The target is the chaperone protein SycN from Yersinia enterocolitica.

Target sequence: MSWIEPIISHFCQDLGVPTSSPLSPLIQLEMAQSGTLQLEQHGATLTLWLARSLAWHRCEDAMVKALTLTAAQKSGTLPLRAGWLGESQLVLFVSLDERSLTLPLLHQAFEQLLRLQQEVLAP

Starting antibody Fv, with VH and VL each numbered sequentially: VH: QVQLVQSGAEVKKPGASVKVSCKAFGYTSDYSASHWVRQAPGQGLEWVGWIHLYLGKTNYAQKFQGRVTMTRDTSISTAYMELSRLRSDDTAVYYCARTDLLGENAGAFAYWGQGTMVTVSS VL: DIQMTQSPSSVSASVGDRVTIACRASQSIYNFLNWYQQRPGKAPQLLIYAASKLESGVPSRFSGSGSGTDFTLTINSLQPEDFATYYCQQSLSYPYTFGGGTKLEIK

The predicted pose of the binder on its target:
Amino acid sequence: MSWIEPIISHFCQDLGVPTSSPLSPLIQLEMAQSGTLQLEQHGATLTLWLARSLAWHRCEDAMVKALTLTAAQKSGTLPLRAGWLGESQLVLFVSLDERSLTLPLLHQAFEQLLRLQQEVLAP
Amino acid sequence: QVQLVQSGAEVKKPGASVKVSCKAFGYTSDYSASHWVRQAPGQGLEWVGWIHLYLGKTNYAQKFQGRVTMTRDTSISTAYMELSRLRSDDTAVYYCARTDLLGENAGAFAYWGQGTMVTVSS
Amino acid sequence: DIQMTQSPSSVSASVGDRVTIACRASQSIYNFLNWYQQRPGKAPQLLIYAASKLESGVPSRFSGSGSGTDFTLTINSLQPEDFATYYCQQSLSYPYTFGGGTKLEIK
């Protein structure tokens, strides 16, 4: 746990968000265009949650597209998953093993979540 | 082959501003950071700040806070650094440097521009 | 801010020598340490990242070691092109900071 704290803290600094020591087991970062990113530590797992509210008329199509895209993931990508919170929040997430966590891996996870969200919301 | 090309040398008077550009060629990832590092004549390296080229977030060394502005234009793969209220001790070579935030060498400066000499003299 | 202290500030050596340069951080930076070489009139070039990992294209005579606060760059069998100034740099937290540099001169 303590050895990953500088990695998570640096990642948050790279996103312009200061952190406290010790780190909260749940860290939340607001993004202007992409919604809310949460980093959740539970057991030996770090999960990144990217949540964004959608207009109600877009939710069904977005869910279908998100499930389709996560089922067709290519070699070399992280195992991204899609879900829904309430009636209108698209939630994209990925879980990482804390024992192999690196700063580039965190950026890879976040970048892949952002790109998936963009793809879900595009034609 | 990644190449960073900076704008040409500048001579300025105290109190003026300078804007240095750094255009990237051959760089395929837009999830990266542009750092700025300066070196006064005969002196060491000093980090000025950085901009996250994907997100547009910035972080400046305290010494430059309020005088430096970093921006980017992703459509032409170019980062900018503007330093205002110039003083004679701002005379230095200003380097842009890039790090691929997704690479194993994230946080290190794998790519450097050729440097831009900024001379501030009365 | 994390202060980085390099020693020595300069060293004179002959081609073929083994040279060791030290870098110390004011607090633990784990392995978030990078080494650069700067030849006169040129931009710095990355040699070592993550304390000990060799950047692509860098000769194997360069090596880095250490973790925490104490780090070492070693150049085995010094070559004429290695006469330059070397900088360490911490990348744990902003502001990123550099050591004061070590100038390697021909004896």

All structures and all gains or losses in binding described here are computed, and none has been checked by experiment.

What happens when VL Y94T puts a small, branched side chain in place of a tyrosine in CDR-L3? Predicted binding is far weaker, and the starting design remains the reference, the best design so far, on which each candidate is built. VL Tyr94 lies against the target's Gln13, makes a backbone hydrogen bond to it, and also hydrogen-bonds to the target's Asp14. The threonine variant yields no reliable model of the complex, so its contacts are unknown, but threonine is probably too short to do the tyrosine's work.

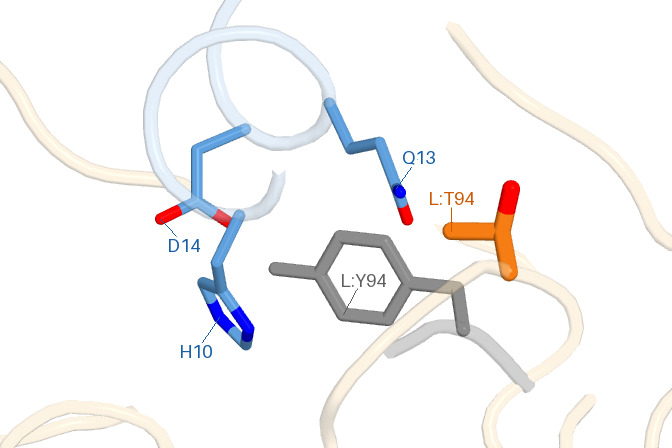
VL Y94T is shown with the old side chain in gray, the new one in orange, and the target's His10, Gln13 and Asp14 in blue. Throughout, dashed lines are the polar contacts of just the one model drawn; the text counts only contacts that most of the models share.

How does a different ring fare there, when VL Y94H is combined with VH D30E and VH K57S? The calculation disfavors the set, and it is dropped. VL His94 still engages the target's Gln13 but loses the hydrogen bond to Asp14. VH Glu30 does not keep the aspartate's salt bridge to SycN Arg115, and VH Ser57 trades packing against SycN Leu15 for a hydrogen bond to its backbone. Any of these changes could contribute.

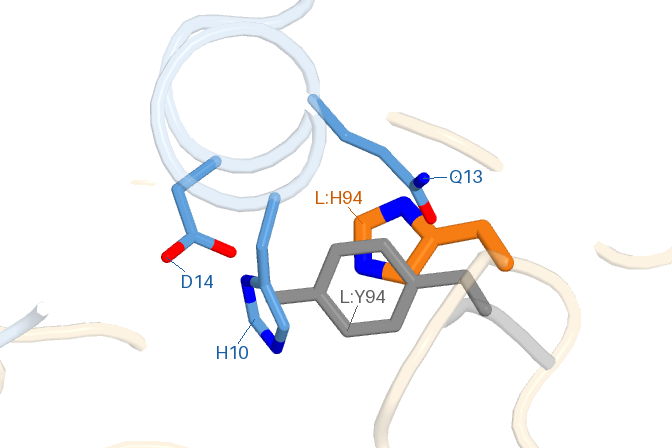
VL Y94H is shown beside the target's His10, Gln13 and Asp14.

What if aromatic rings are redistributed through VH E104Y, VL S91W and VL Y96G? Predicted affinity is about the same, so the reference stands. Glycine removes the hydrogen bond and packing that VL Tyr96 offers the target's His10, while VL Trp91 adds both kinds of contact to the backbone bond that serine already makes there. One ring may be compensating for the other. VH position 104 only grazes the target's Pro104 with either side chain.

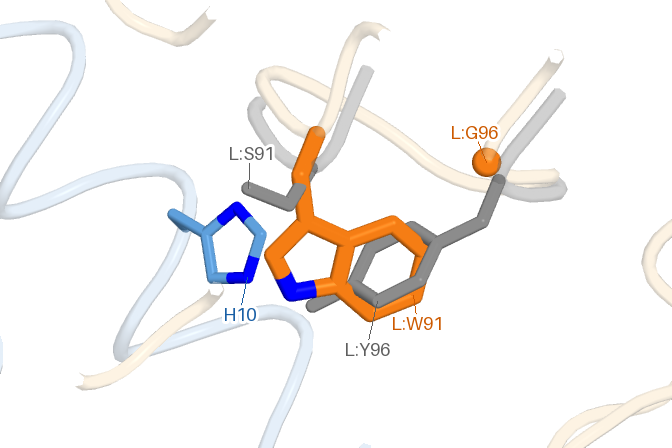
VL S91W and VL Y96G are shown with the target's His10.

Does a less polar VH surface, made by D30T, Y54F and K57I, change the picture? The predicted effect is roughly neutral, and the candidate is not kept. VH Thr30 turns the salt bridge with SycN Arg115 into a hydrogen bond. VH Phe54 stays against SycN Leu114 but has no hydroxyl to bond with Gln118, and VH Ile57 rests on SycN Leu15 as the lysine does. A flat result can hide offsetting gains and losses, so it says little about any single substitution.

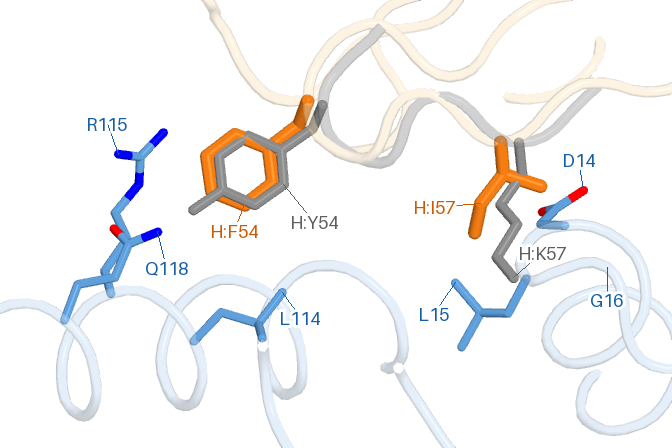
VH Y54F and VH K57I appear with the target's Asp14, Leu15, Gly16, Leu114, Arg115 and Gln118.

What does serine do in CDR-L3, as the lone substitution VL Y94S? Predicted affinity falls sharply, and tyrosine stays. The backbone hydrogen bond to the target's Gln13 survives, but the packing on that residue and the bond to Asp14 disappear. Nearby, VL Leu92 and VL Tyr96 lose their hold on the target's His10, and new VH contacts do not make up the difference. Serine and threonine both carry a hydroxyl, so the position seems to need the reach and surface of the ring.

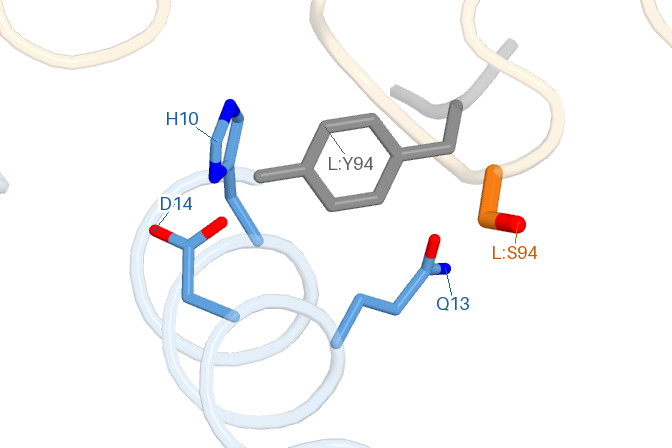
VL Y94S is shown beside the target's His10, Gln13 and Asp14.

What comes of joining VH K57I and VH G103S with VL F32W? The combination is computed to be favorable, and all three substitutions enter the reference. In CDR-L1, VL Phe32 hardly reaches the target's Ile7, whereas the larger tryptophan spreads over Pro6, Ile7, His10 and Leu103. VH Ile57 meets SycN Leu15 with a wholly nonpolar side chain, and VH position 103 remains at the fringe, near SycN Pro104. The tryptophan makes the most visible change, but contacts alone cannot say which substitution earns the gain.

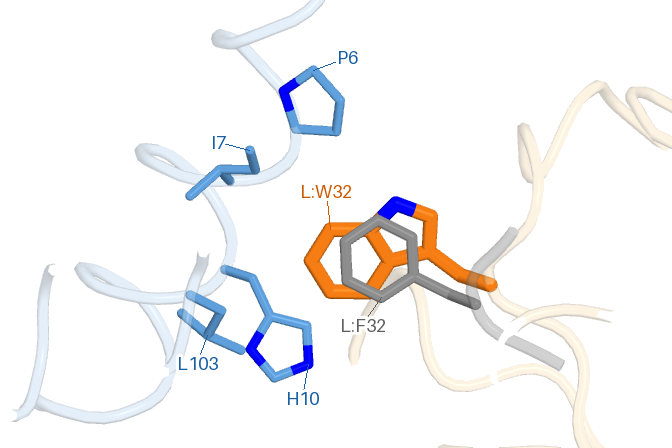
VL F32W is shown among the target's Pro6, Ile7, His10 and Leu103.

How does this reference respond to VH Y54W, VL Y30I and VL Y96Q? Predicted binding is weaker, and none of them is retained. VH Trp54 covers the target's Leu114, Arg115 and Gln118 but gives up the hydrogen bond to Gln118. VL Ile30 still touches SycN Pro6, although VL Trp32 no longer does. VL Gln96 scarcely reaches SycN His10, where tyrosine supplies both packing and a hydrogen bond. With no new ring brought to His10, that loss is a plausible cause, though it is not isolated.

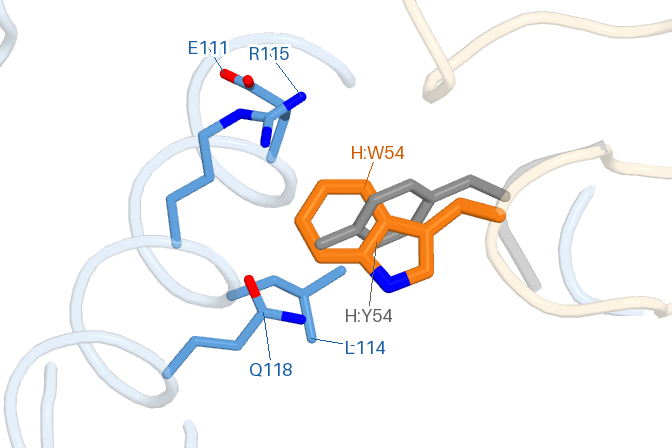
VH Y54W appears with the target's Glu111, Leu114, Arg115 and Gln118.

What follows when VH G107T gives a CDR-H3 glycine a side chain? Predicted affinity rises, and the threonine is carried forward. Glycine makes no lasting contact with the target, while VH Thr107 settles against SycN His10, a residue that VL already engages. VH Leu102 loses its packing on SycN Glu111, but filling space beside the histidine apparently outweighs that cost.

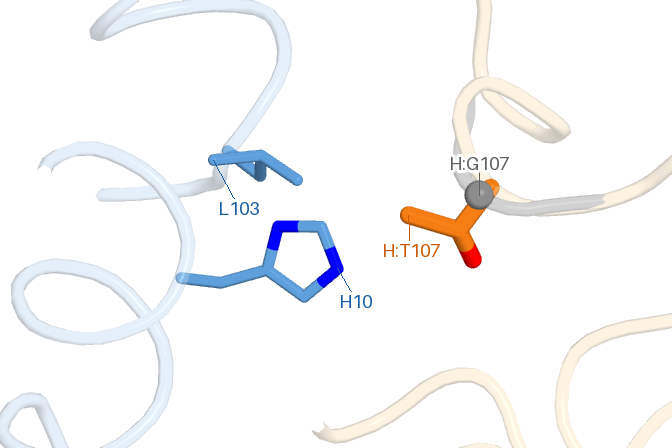
VH G107T is shown with the target's His10 and Leu103.

Does it matter if VH I57K returns lysine to CDR-H2? The predicted effect is negative, so isoleucine stays. Both side chains lie against the target's Leu15, but with lysine VH Tyr54 loses its packing on SycN Leu114, as does VL Tyr96 on SycN His10. A compact, nonpolar side chain probably suits a leucine neighbor better than a flexible, charged one. This single reversal suggests that VH Ile57 contributes to the gain of the trio that brings it in.

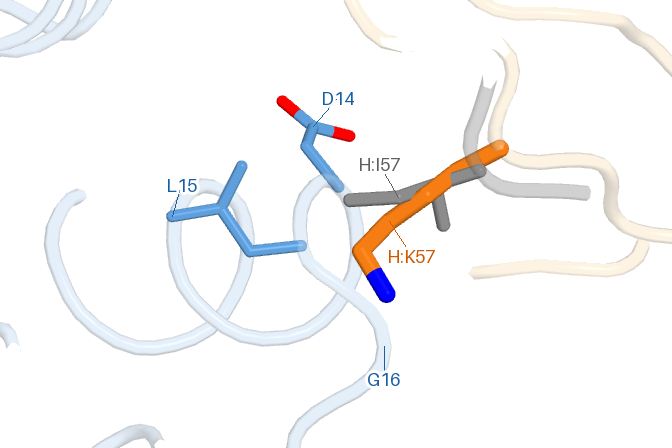
VH I57K is shown beside the target's Asp14, Leu15 and Gly16.

What is the effect of trading leucine for a small polar residue in VL L92S? Predicted binding hardly moves, and the reference is unchanged. VL Leu92 only brushes the target's Pro6, His10 and Gln13, and serine is similarly loose beside His10 and Gln13. A side chain so lightly engaged appears to have little to lose.

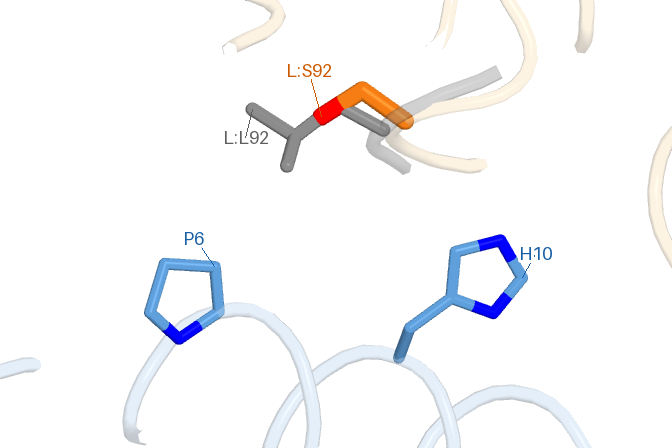
VL L92S appears with the target's Pro6 and His10.

Where do VH D30T, VL W32F and VL S91V together leave the design? The calculation finds it about level with the reference, which stays. VH Asp30 forms a salt bridge with the target's Arg115 but also sits near the like charge of Glu111. Threonine removes both the attraction and the repulsion and hydrogen-bonds to Arg115, which may be an even trade. VL Phe32 keeps only the packing on SycN His10, and VL Val91 preserves the backbone bond to that histidine, a contact that does not use the side chain.

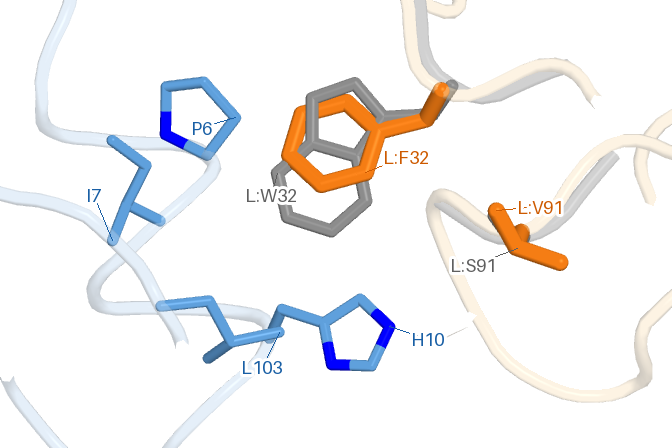
VL W32F and VL S91V are shown with the target's Pro6, Ile7, His10 and Leu103.

And what does VL W32F do by itself? Predicted affinity is essentially unchanged, and the reference keeps tryptophan. Phenylalanine lets go of the target's Pro6, Ile7 and Leu103 while remaining on His10. The tryptophan's wider footprint therefore seems to add little in this setting, a reminder that more contact need not mean stronger predicted binding.

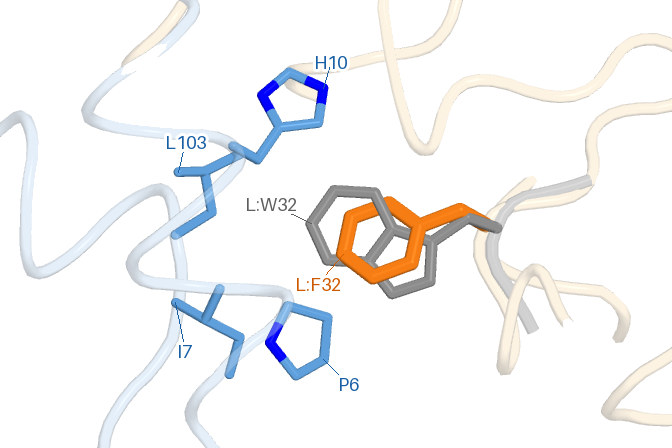
VL W32F is shown among the target's Pro6, Ile7, His10 and Leu103.

What happens when VH L101Y places an aromatic ring in CDR-H3? The substitution is slightly favored by the calculation and joins the reference. VH Leu101 leans on the target's His107, and tyrosine keeps that contact while extending to Asp14. VH Tyr31 also gains packing against SycN Phe110. The modest benefit may come from a longer side chain spanning two helical segments of the target.

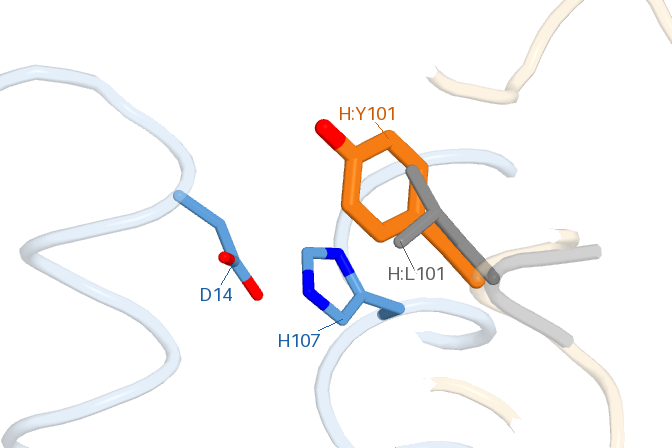
VH L101Y appears with the target's Asp14 and His107.

How does added bulk in CDR-H1, through VH A33L, play out? The predicted effect is close to neutral, and alanine is retained. Leucine reaches the target's Asp14, where alanine has no stable contact. However, VH Tyr31 leaves SycN His107 and Phe110 for Leu114, Arg115 and Gln118. The new contact may be offset by this rearrangement of its neighbor.

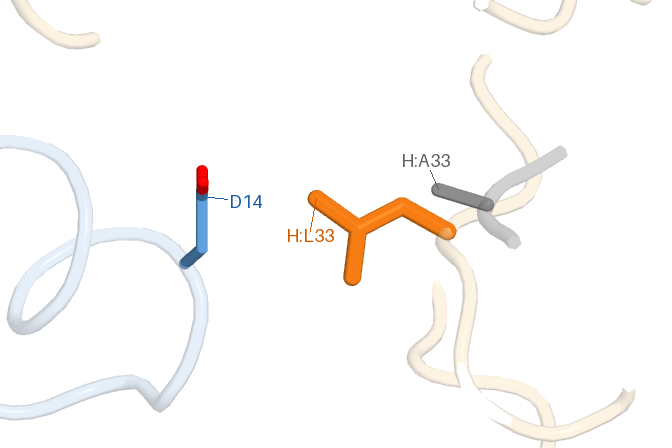
VH A33L is shown beside the target's Asp14.

What if VL W32M replaces the ring with a flexible chain? Predicted binding is much the same, so the candidate is set aside. Like phenylalanine, methionine holds only the contact with the target's His10, while elsewhere VH Leu55 picks up SycN Phe110 and Leu114. An aromatic ring does not appear essential at VL position 32.

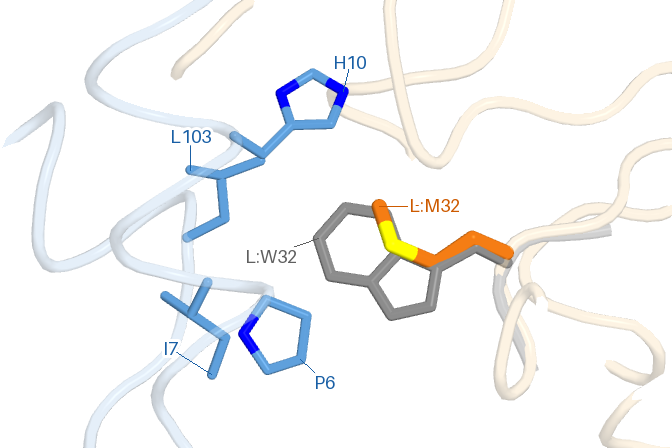
VL W32M is shown among the target's Pro6, Ile7, His10 and Leu103.

Does a larger, nonpolar residue from VL S93L make a difference in CDR-L3? The calculation shows no clear preference, and serine stays. VL Ser93 skims the target's His10 and Gln13, and leucine merely skims Gln13. VH Leu55 gains packing and VL Leu92 gains a backbone bond to SycN Gln13, but these bring no evident benefit.

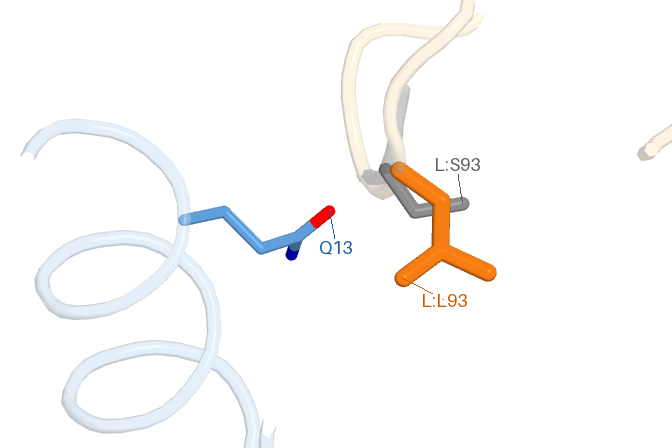
VL S93L appears with the target's Gln13.

How does tyrosine compare with tryptophan in VL W32Y? Predicted affinity holds about steady, and the reference remains. Tyrosine rests on the target's His10 without the tryptophan's contacts to Pro6, Ile7 and Leu103. Contact with His10 is what tryptophan, phenylalanine, methionine and tyrosine share in these later candidates, and it may be all that this position needs to supply.

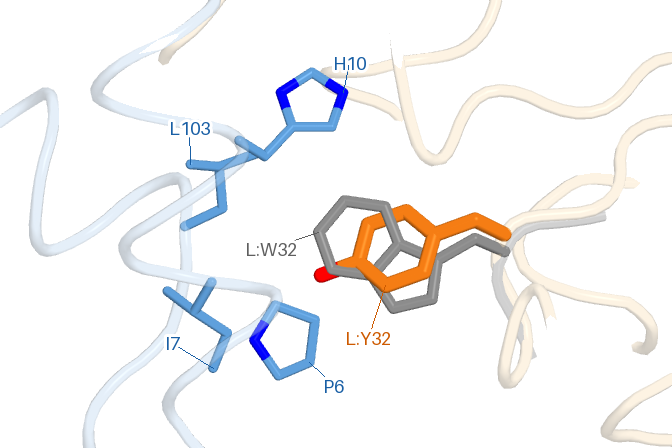
VL W32Y is shown among the target's Pro6, Ile7, His10 and Leu103.

The best design overall carries VH K57I, L101Y, G103S and G107T together with VL F32W, and its predicted binding is far stronger than that of the starting design. Its interface is modelled with confidence.

Final sequence: VH: QVQLVQSGAEVKKPGASVKVSCKAFGYTSDYSASHWVRQAPGQGLEWVGWIHLYLGITNYAQKFQGRVTMTRDTSISTAYMELSRLRSDDTAVYYCARTDYLSENATAFAYWGQGTMVTVSS VL: DIQMTQSPSSVSASVGDRVTIACRASQSIYNWLNWYQQRPGKAPQLLIYAASKLESGVPSRFSGSGSGTDFTLTINSLQPEDFATYYCQQSLSYPYTFGGGTKLEIK

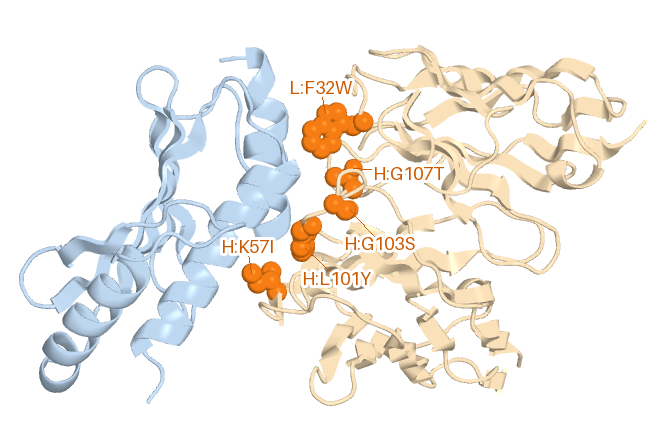
The whole final complex is shown with the target in pale blue, the binder in pale orange, and the side chains that differ from the start as orange spheres.

The predictions favor a binder that surrounds the target's His10 and engages the neighboring Gln13, Asp14 and Leu15. The clearest preference is for tyrosine at VL position 94, where the ring lies against His10 and Gln13 and the hydroxyl can reach Asp14. Single substitutions also support threonine over glycine at VH 107 beside His10, isoleucine over lysine at VH 57 against Leu15, and, slightly, tyrosine over leucine at VH 101 between Asp14 and His107. VL Tyr96 and the backbone of VL Ser91 add hydrogen bonds to His10, and VH Trp50 lies against Asp14.

On the target's other helical stretch, the model places VH Tyr31 and VH Leu102 around His107, VH Tyr54 against Leu114 with a hydrogen bond to Gln118, and VH Asp30 in a salt bridge with Arg115. None of these binder residues is varied alone, so their individual worth is uncertain, as is that of VH Ser103. VL position 32 accepts several sizeable, mostly nonpolar side chains, and VL positions 92 and 93 tolerate the changes tried.

The predictions argue against shrinking VL Tyr94 to a small hydroxyl residue or returning lysine to VH 57, and more tentatively against removing VL Tyr96 without giving the target's His10 another partner. They do not reward bulk for its own sake, since a larger side chain can touch more of SycN and leave predicted affinity where it is.